# Mutating a nanobody against Terasakiella OmpR

The target is the transcriptional regulatory protein OmpR from Terasakiella, possibly just one domain of it.

Target sequence: MPNDKKNKILILEDEEVARYLNENILASEGYETTATYNVENTKELLKDHVFDLLVLDLKLPDGCGLELISWVKDLHPNLPIIIVSVLHKPDDRAKGLNIGADDYLIKPFHPYELIHRVNNLLRHSQTRNTYMIDGHQIGQLVLNTGHRKLITAEGEEISLTRGEAILMERLSRSIGQDVSREILQEIVARNKDGHPRTVDVLVSRLRAKLKENDLNMIRISSVPEIGYRLDLH

Starting nanobody, numbered sequentially along the chain: EVQLQASGGGLVQPGGSLRLSCAASGIDLSDSDTSWYRQAPGKQREVVATIMRTGSIYYQDSVEGRFTISRDMAKNTVYLQMNSLKPEDTAVYFCNADDVRGTNPDYWGQGTQVTVSS

Modelled complex:
Amino acid sequence: MPNDKKNKILILEDEEVARYLNENILASEGYETTATYNVENTKELLKDHVFDLLVLDLKLPDGCGLELISWVKDLHPNLPIIIVSVLHKPDDRAKGLNIGADDYLIKPFHPYELIHRVNNLLRHSQTRNTYMIDGHQIGQLVLNTGHRKLITAEGEEISLTRGEAILMERLSRSIGQDVSREILQEIVARNKDGHPRTVDVLVSRLRAKLKENDLNMIRISSVPEIGYRLDLH
Amino acid sequence: EVQLQASGGGLVQPGGSLRLSCAASGIDLSDSDTSWYRQAPGKQREVVATIMRTGSIYYQDSVEGRFTISRDMAKNTVYLQMNSLKPEDTAVYFCNADDVRGTNPDYWGQGTQVTVSS
């Protein structure tokens, strides 16, 4: 028997087909799911049971989803909430996030999007959502230079040094295009000791990190007499 | 066909020395970055040392001062001299050659076992 505790996910969705789809998506990942279809039943479940994440549709037959979020956060301030809803007025989306929802997913979505967002909230710190929002997409990876993280599609975090993060960020702005060694040297070497070999060492370290983590979809290529280029495969 | 042949592993006592060799055919190591990686049981593969085609050298912190990477262009071979070996150096060691100027994939040798035990 596996020794993992299954995370318990409460799914609030009033449409039967969407409810079953969301249940099946998350259950296929090994989560324990409980589905509910209105505000009253959701409040009863949250008073009597412990859940690790709430997936919530804003359109509900007996109340306002935004008001429910406020109520849930008063009772369970640390319970992560993902809103799943059709595109409405921009105000509704902003209100949900301002009131304390941790993520917002617009229908229609690919099942893998829901899985990844749930995985991120449950298995990684709350600051991972900040990384994804403020991050820079590189193929299937997300680079967050402020936190010096490279995040894989599976949510694994790879720590970068300051120089590595700056270098990766600059190369990622020009994917498939040559970036001169002089430009890279200048942005990396903010102190007085910007040597060409400092860029070369940082590139070597980045390449090693990619190889150590089996990230073969990204390659930093040397461009003779010019510099470097980041390529996607 | 590119081939990397790693050799020189073995069983050694703590404080001992070993010299690993990686002979290349089908690729010119003077045009490549060449690295030694190692993988201990149950651990992720990690870089140990790199000698870049430009001659610049990088060492993992835990081996700096104890290990020396070098190459012999005439023999198209890269070496890893390992001194003051510790039990935590026990791993399978792999050589890697990367023609970093092209779009070709990098090349890996088969591993050679290094075991450091009392």

Every structure and binding outcome here is a computational prediction, and none comes from an experiment.

## 1. What does serine 32 to valine do in CDR1?

Prediction: The candidate is predicted to bind more tightly and becomes the running best. The starting nanobody has no reliable placement on the target, while this one settles into a binding mode. Val32 makes no lasting contact itself, so the benefit may be indirect, perhaps through the shape of the loop.

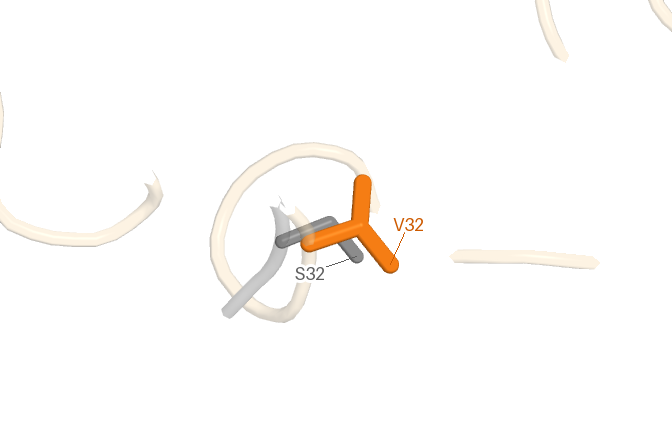
Serine 32 to valine, with no target residue near enough to draw; close-ups show old side chains in gray, new ones in orange and target residues in blue. These views use one predicted model apiece and draw its polar contacts as dashes; the discussion ignores those that don't recur across predictions.

## 2. How does tyrosine 58 to arginine fare in CDR2?

Prediction: Predicted binding is sharply reduced, and the mutation is dropped. Tyr58 rests against the target's helical Arg205, whereas the arginine version cannot be placed reliably. Trading an aromatic ring for a positive charge beside another arginine probably costs packing and adds repulsion.

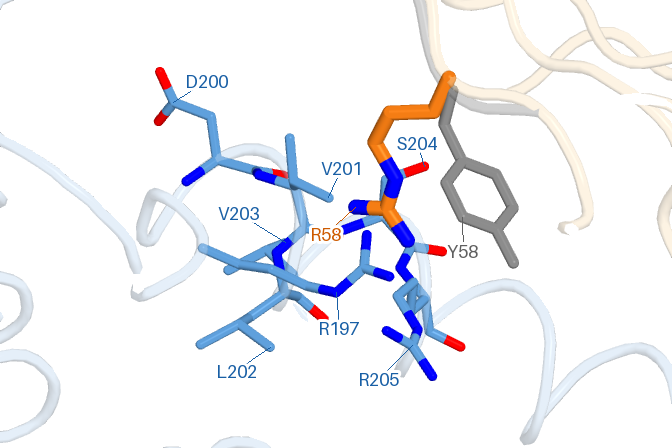
Tyrosine 58 to arginine, overlaid on the earlier pose, near target Val201, Ser204 and Arg205.

## 3. What about aspartate 98 to asparagine with valine 100 to threonine?

Prediction: This CDR3 pair is predicted to weaken binding greatly and is not kept. In the running best, Asp98 forms salt bridges with the target's Lys211 and Arg219. Val100 lies against target Arg207 and Ser222, hydrogen bonding to the latter backbone to backbone. The candidate has no dependable pose, and this comparison alone cannot say which mutation is responsible.

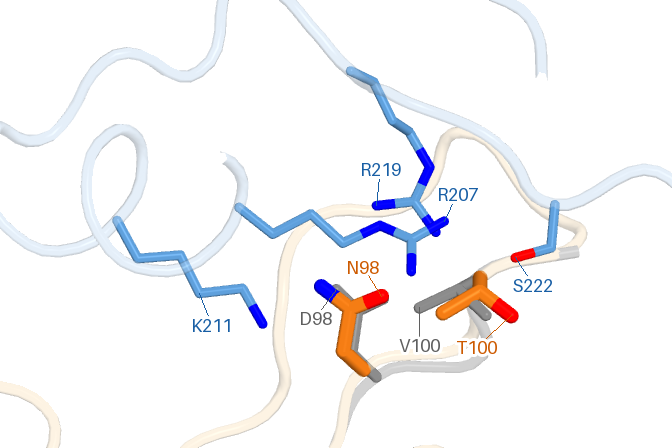
Aspartate 98 to asparagine and valine 100 to threonine, overlaid on the earlier pose, with target Arg207, Lys211, Arg219 and Ser222.

## 4. What does valine 100 to threonine do alone?

Prediction: Predicted binding is essentially unchanged, so Val100 stays. Threonine, similar in shape, preserves the contact with target Arg207 and the backbone bond to Ser222, while exchanging packing against Ser222 for a hydrogen bond. That points to the lost charge of Asp98 as the likely problem in candidate 3.

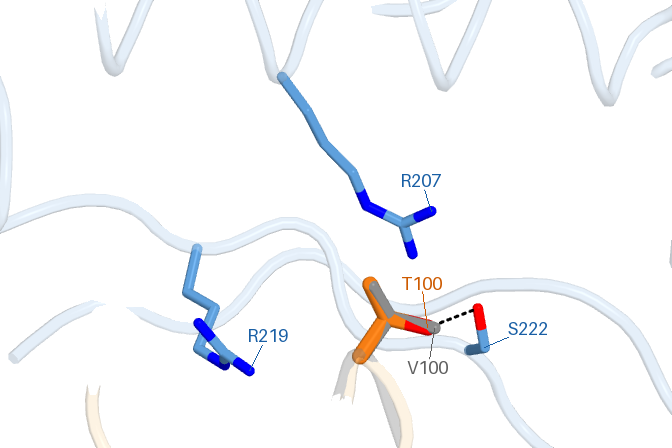
Valine 100 to threonine, with target Arg207, Arg219 and Ser222.

## 5. What happens with valine 100 to phenylalanine and aspartate 106 to glutamate?

Prediction: The candidate is expected to bind far more weakly, and both CDR3 mutations are discarded. Beforehand, Val100 sits by the target's Ser222 strand and Asp106 makes a salt bridge with target Lys211; afterward, the pose is uncertain. A bulky ring may crowd the strand, or the longer acid may fit poorly, but the effects cannot be separated.

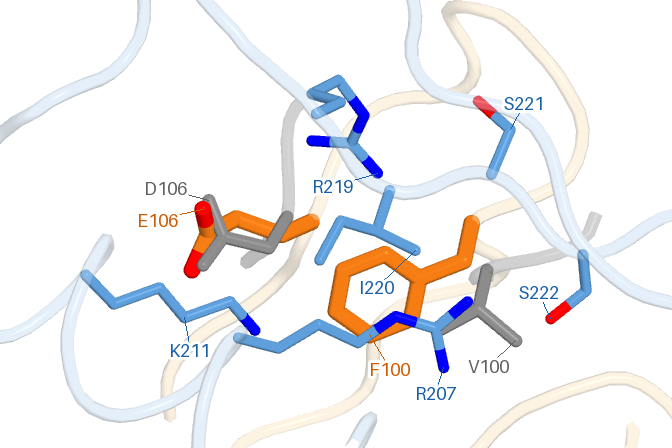
Valine 100 to phenylalanine and aspartate 106 to glutamate, near target Arg207, Lys211, Arg219 and Ser222.

## 6. How does aspartate 99 to tyrosine affect CDR3?

Prediction: The mutation is predicted to weaken binding and is set aside. The backbone of Asp99 hydrogen bonds to the target's Arg219, while Tyr99 holds no consistent contact. Tyrosine has the same backbone atoms, so the side chain may matter through loop shape or charge.

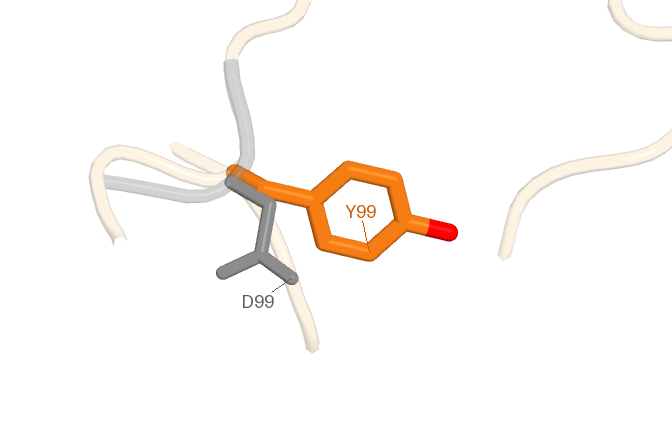
Aspartate 99 to tyrosine, with no target residue near enough to draw.

## 7. What comes of aspartate 33 to glutamate in CDR1?

Prediction: Predicted binding is improved, and Glu33 joins Val32 in the running best. Both acids form a salt bridge with the target's Arg207, and glutamate's extra methylene may allow a more comfortable reach to that helix. The gain comes even though the nanobody's Val100 stops packing against target Ser222.

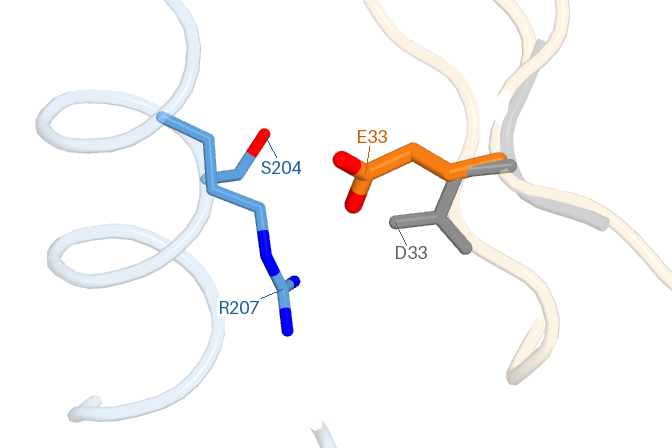
Aspartate 33 to glutamate, with target Ser204 and Arg207.

## 8. And glutamate 33 to glutamine?

Prediction: This candidate is predicted to bind much more weakly, so Glu33 remains. Glutamine is about the same size but cannot form the salt bridge with target Arg207, and no reliable pose emerges. Since both acids support a pose, negative charge appears to be what matters most here.

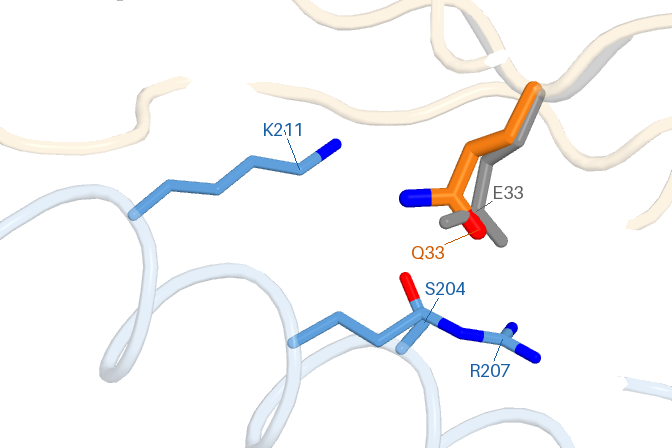
Glutamate 33 to glutamine, overlaid on the earlier pose, with target Ser204, Arg207 and Lys211.

## 9. What follows from serine 56 to tyrosine with aspartate 106 to serine?

Prediction: The pair is predicted to strengthen binding greatly, and both mutations enter the running best. In CDR2, Ser56 has no persistent contact, but Tyr56 leans on the target's Val201, a hydrophobic partner suited to a ring. The nanobody's Tyr58 also gains packing and hydrogen bonds with target Ser204.

In CDR3, Ser106 gives up the salt bridge with target Lys211 and only grazes Lys211 and Arg219. A closer fit along the helix could explain the gain, although neither mutation is tested alone.

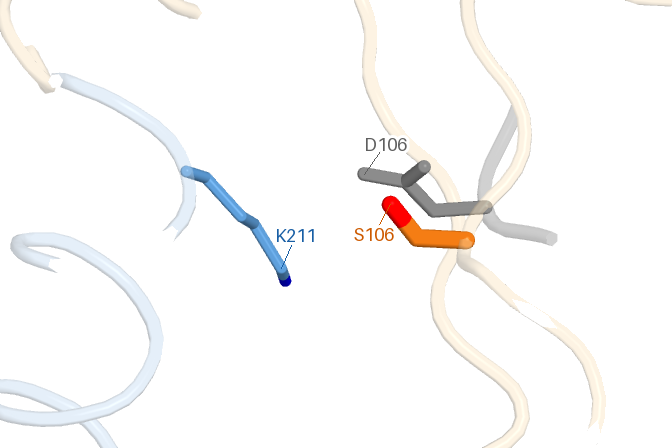
Aspartate 106 to serine, with target Lys211.

## 10. How do aspartate 99 to tyrosine and threonine 103 to serine fare together?

Prediction: Predicted binding falls steeply, and neither CDR3 mutation is kept. Asp99 supplies its backbone bond to target Arg219, while Thr103 just brushes Arg219 and His233. With both replaced, the nanobody has no settled position. Candidate 6 makes Tyr99 the likelier cause, leaving the effect of Ser103 unknown.

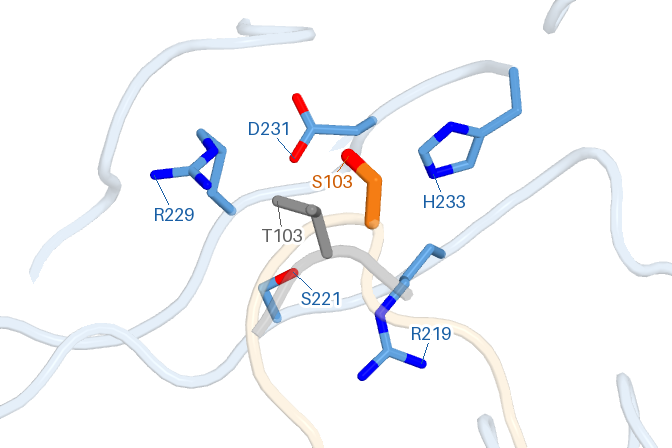
Threonine 103 to serine, overlaid on the earlier pose, near target Arg219, Ser221 and His233.

## 11. What does serine 106 to histidine do in CDR3?

Prediction: Histidine is predicted to weaken binding severely, so Ser106 stays. Serine makes only glancing contact with target Lys211 and Arg219, yet replacing it leaves the pose unresolved. Those slight contacts do not explain the loss, though a ring may be too bulky for this spot.

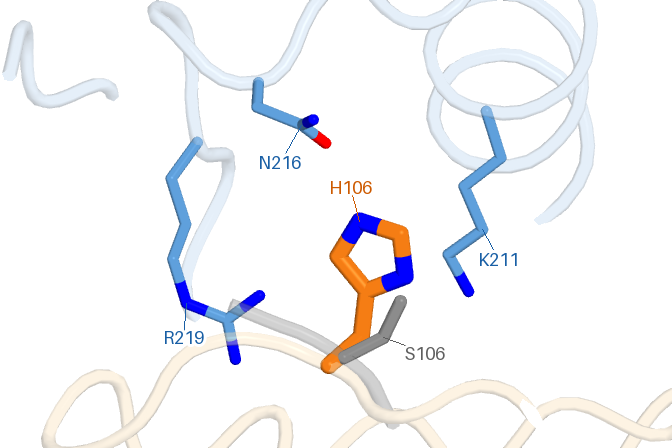
Serine 106 to histidine, overlaid on the earlier pose, with target Lys211, Asn216 and Arg219.

## 12. How does tyrosine 58 to threonine play out in CDR2?

Prediction: The candidate is predicted to bind far more weakly and is rejected. Tyr58 lies against target Ser204 and Arg205 and hydrogen bonds to the side chain and backbone of Ser204. Thr58 merely skims Val201, and the nanobody's Met52 also loses its packing with Ser204. Taken with candidate 2, this suggests that the site needs tyrosine's combination of ring, reach and hydroxyl.

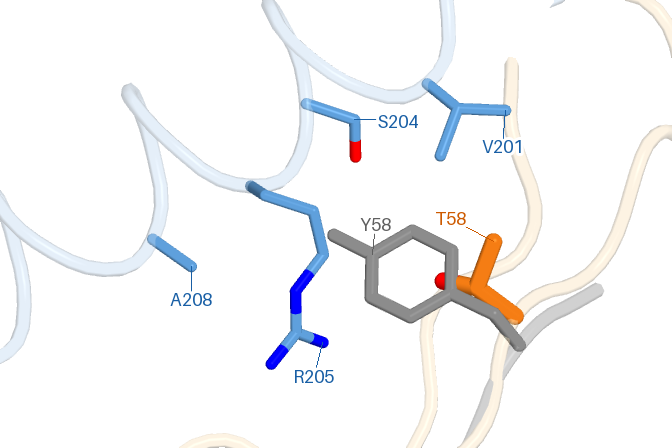
Tyrosine 58 to threonine, with target Val201, Ser204, Arg205 and Ala208.

## 13. What is the effect of aspartate 99 to asparagine?

Prediction: Predicted binding is heavily reduced, and Asp99 is retained. Asparagine nearly matches aspartate in size, but the candidate has no trustworthy pose. The original backbone bond to target Arg219 cannot account for this by itself. The negative charge may help beside this basic patch, or may hold CDR3 in shape.

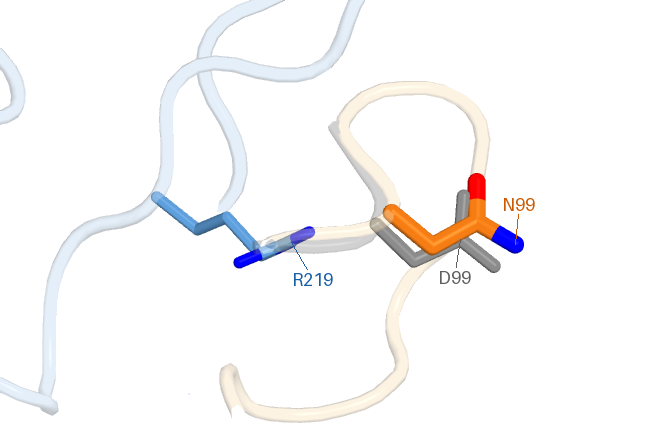
Aspartate 99 to asparagine, with target Arg219.

## 14. What does aspartate 99 to tyrosine do alone in the current running best?

Prediction: Much weaker binding is predicted, and the running best stands. Asp99's backbone bond to target Arg219 gives way to an uncertain pose. Tyr99 is therefore enough to produce a loss like that of candidate 10, without any change to Thr103.

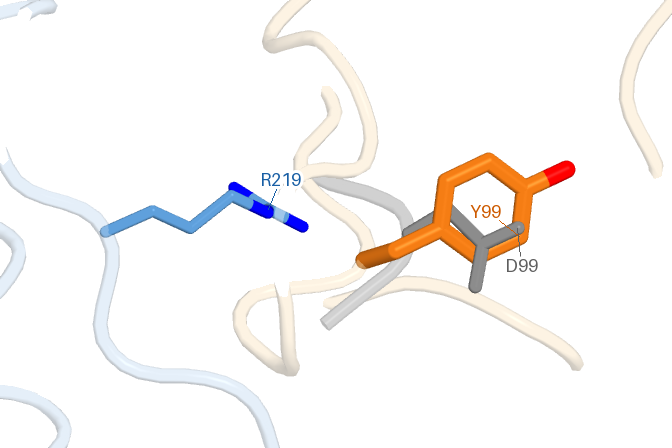
Aspartate 99 to tyrosine, overlaid on the earlier pose, with target Arg219.

## 15. What about threonine 54 to serine with tyrosine 59 to phenylalanine?

Prediction: Predicted binding stays about the same, and the pair is not adopted. Neither CDR2 position engages the target consistently, before or after. Removing a methyl and a hydroxyl here probably leaves the interface undisturbed.

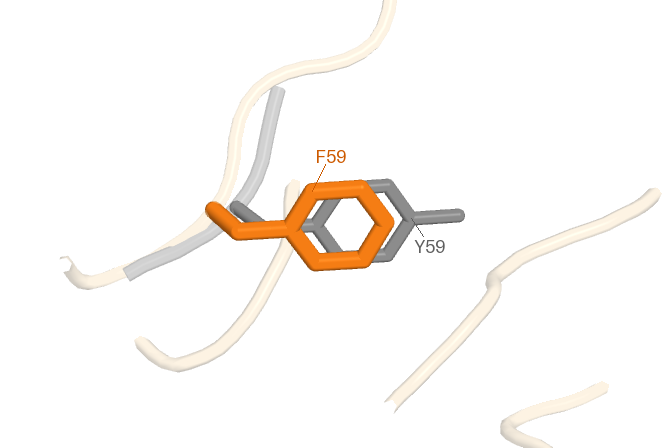
Tyrosine 59 to phenylalanine, with no target residue near enough to draw.

## What does this target want from a binder?

The best design overall is candidate 9, which carries Val32, Glu33, Tyr56 and Ser106. It has a confidently modelled interface and is predicted to bind far more tightly than the starting nanobody.

Final sequence: EVQLQASGGGLVQPGGSLRLSCAASGIDLSDVETSWYRQAPGKQREVVATIMRTGYIYYQDSVEGRFTISRDMAKNTVYLQMNSLKPEDTAVYFCNADDVRGTNPSYWGQGTQVTVSS

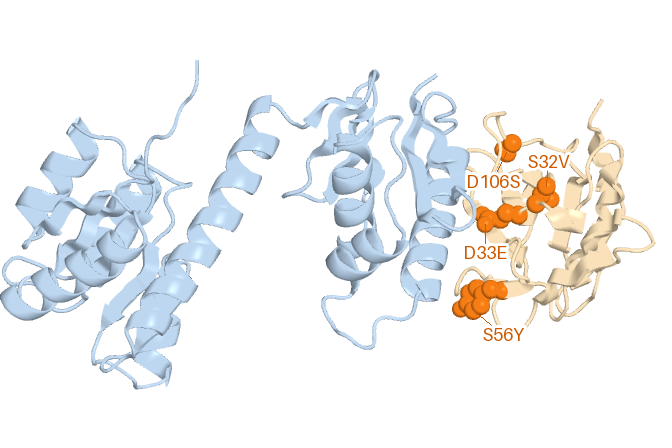
The final complex, with the target in pale blue, the nanobody in pale orange and side chains that differ from the start as orange spheres.

The predictions favor acids facing the target's basic helix and neighboring strand. The nanobody's Asp98 bridges target Lys211 and Arg219, and Asp99 outperforms both replacements tried. Glutamate is preferred at position 33, although in the final model its contact is a hydrogen bond to target Ser204 rather than the earlier salt bridge to Arg207.

Along target residues 200 to 205, the predictions favor aromatic and hydrophobic packing from the nanobody's Tyr58, Met52 and probably Tyr56. Binder position 100 accepts a compact valine or threonine, with its backbone paired to target Ser222, and valine at 32 seems to help indirectly. Framework residues Tyr37, Gln44, Arg45, Val47 and Trp108 extend the interface over target Ala208 to Asp214, though none is varied here.

The predictions argue against neutralizing the binder's acids at 33, 99 and probably 98, replacing Tyr58 with a short or positive side chain, and placing a ring at 99, 106 or possibly 100.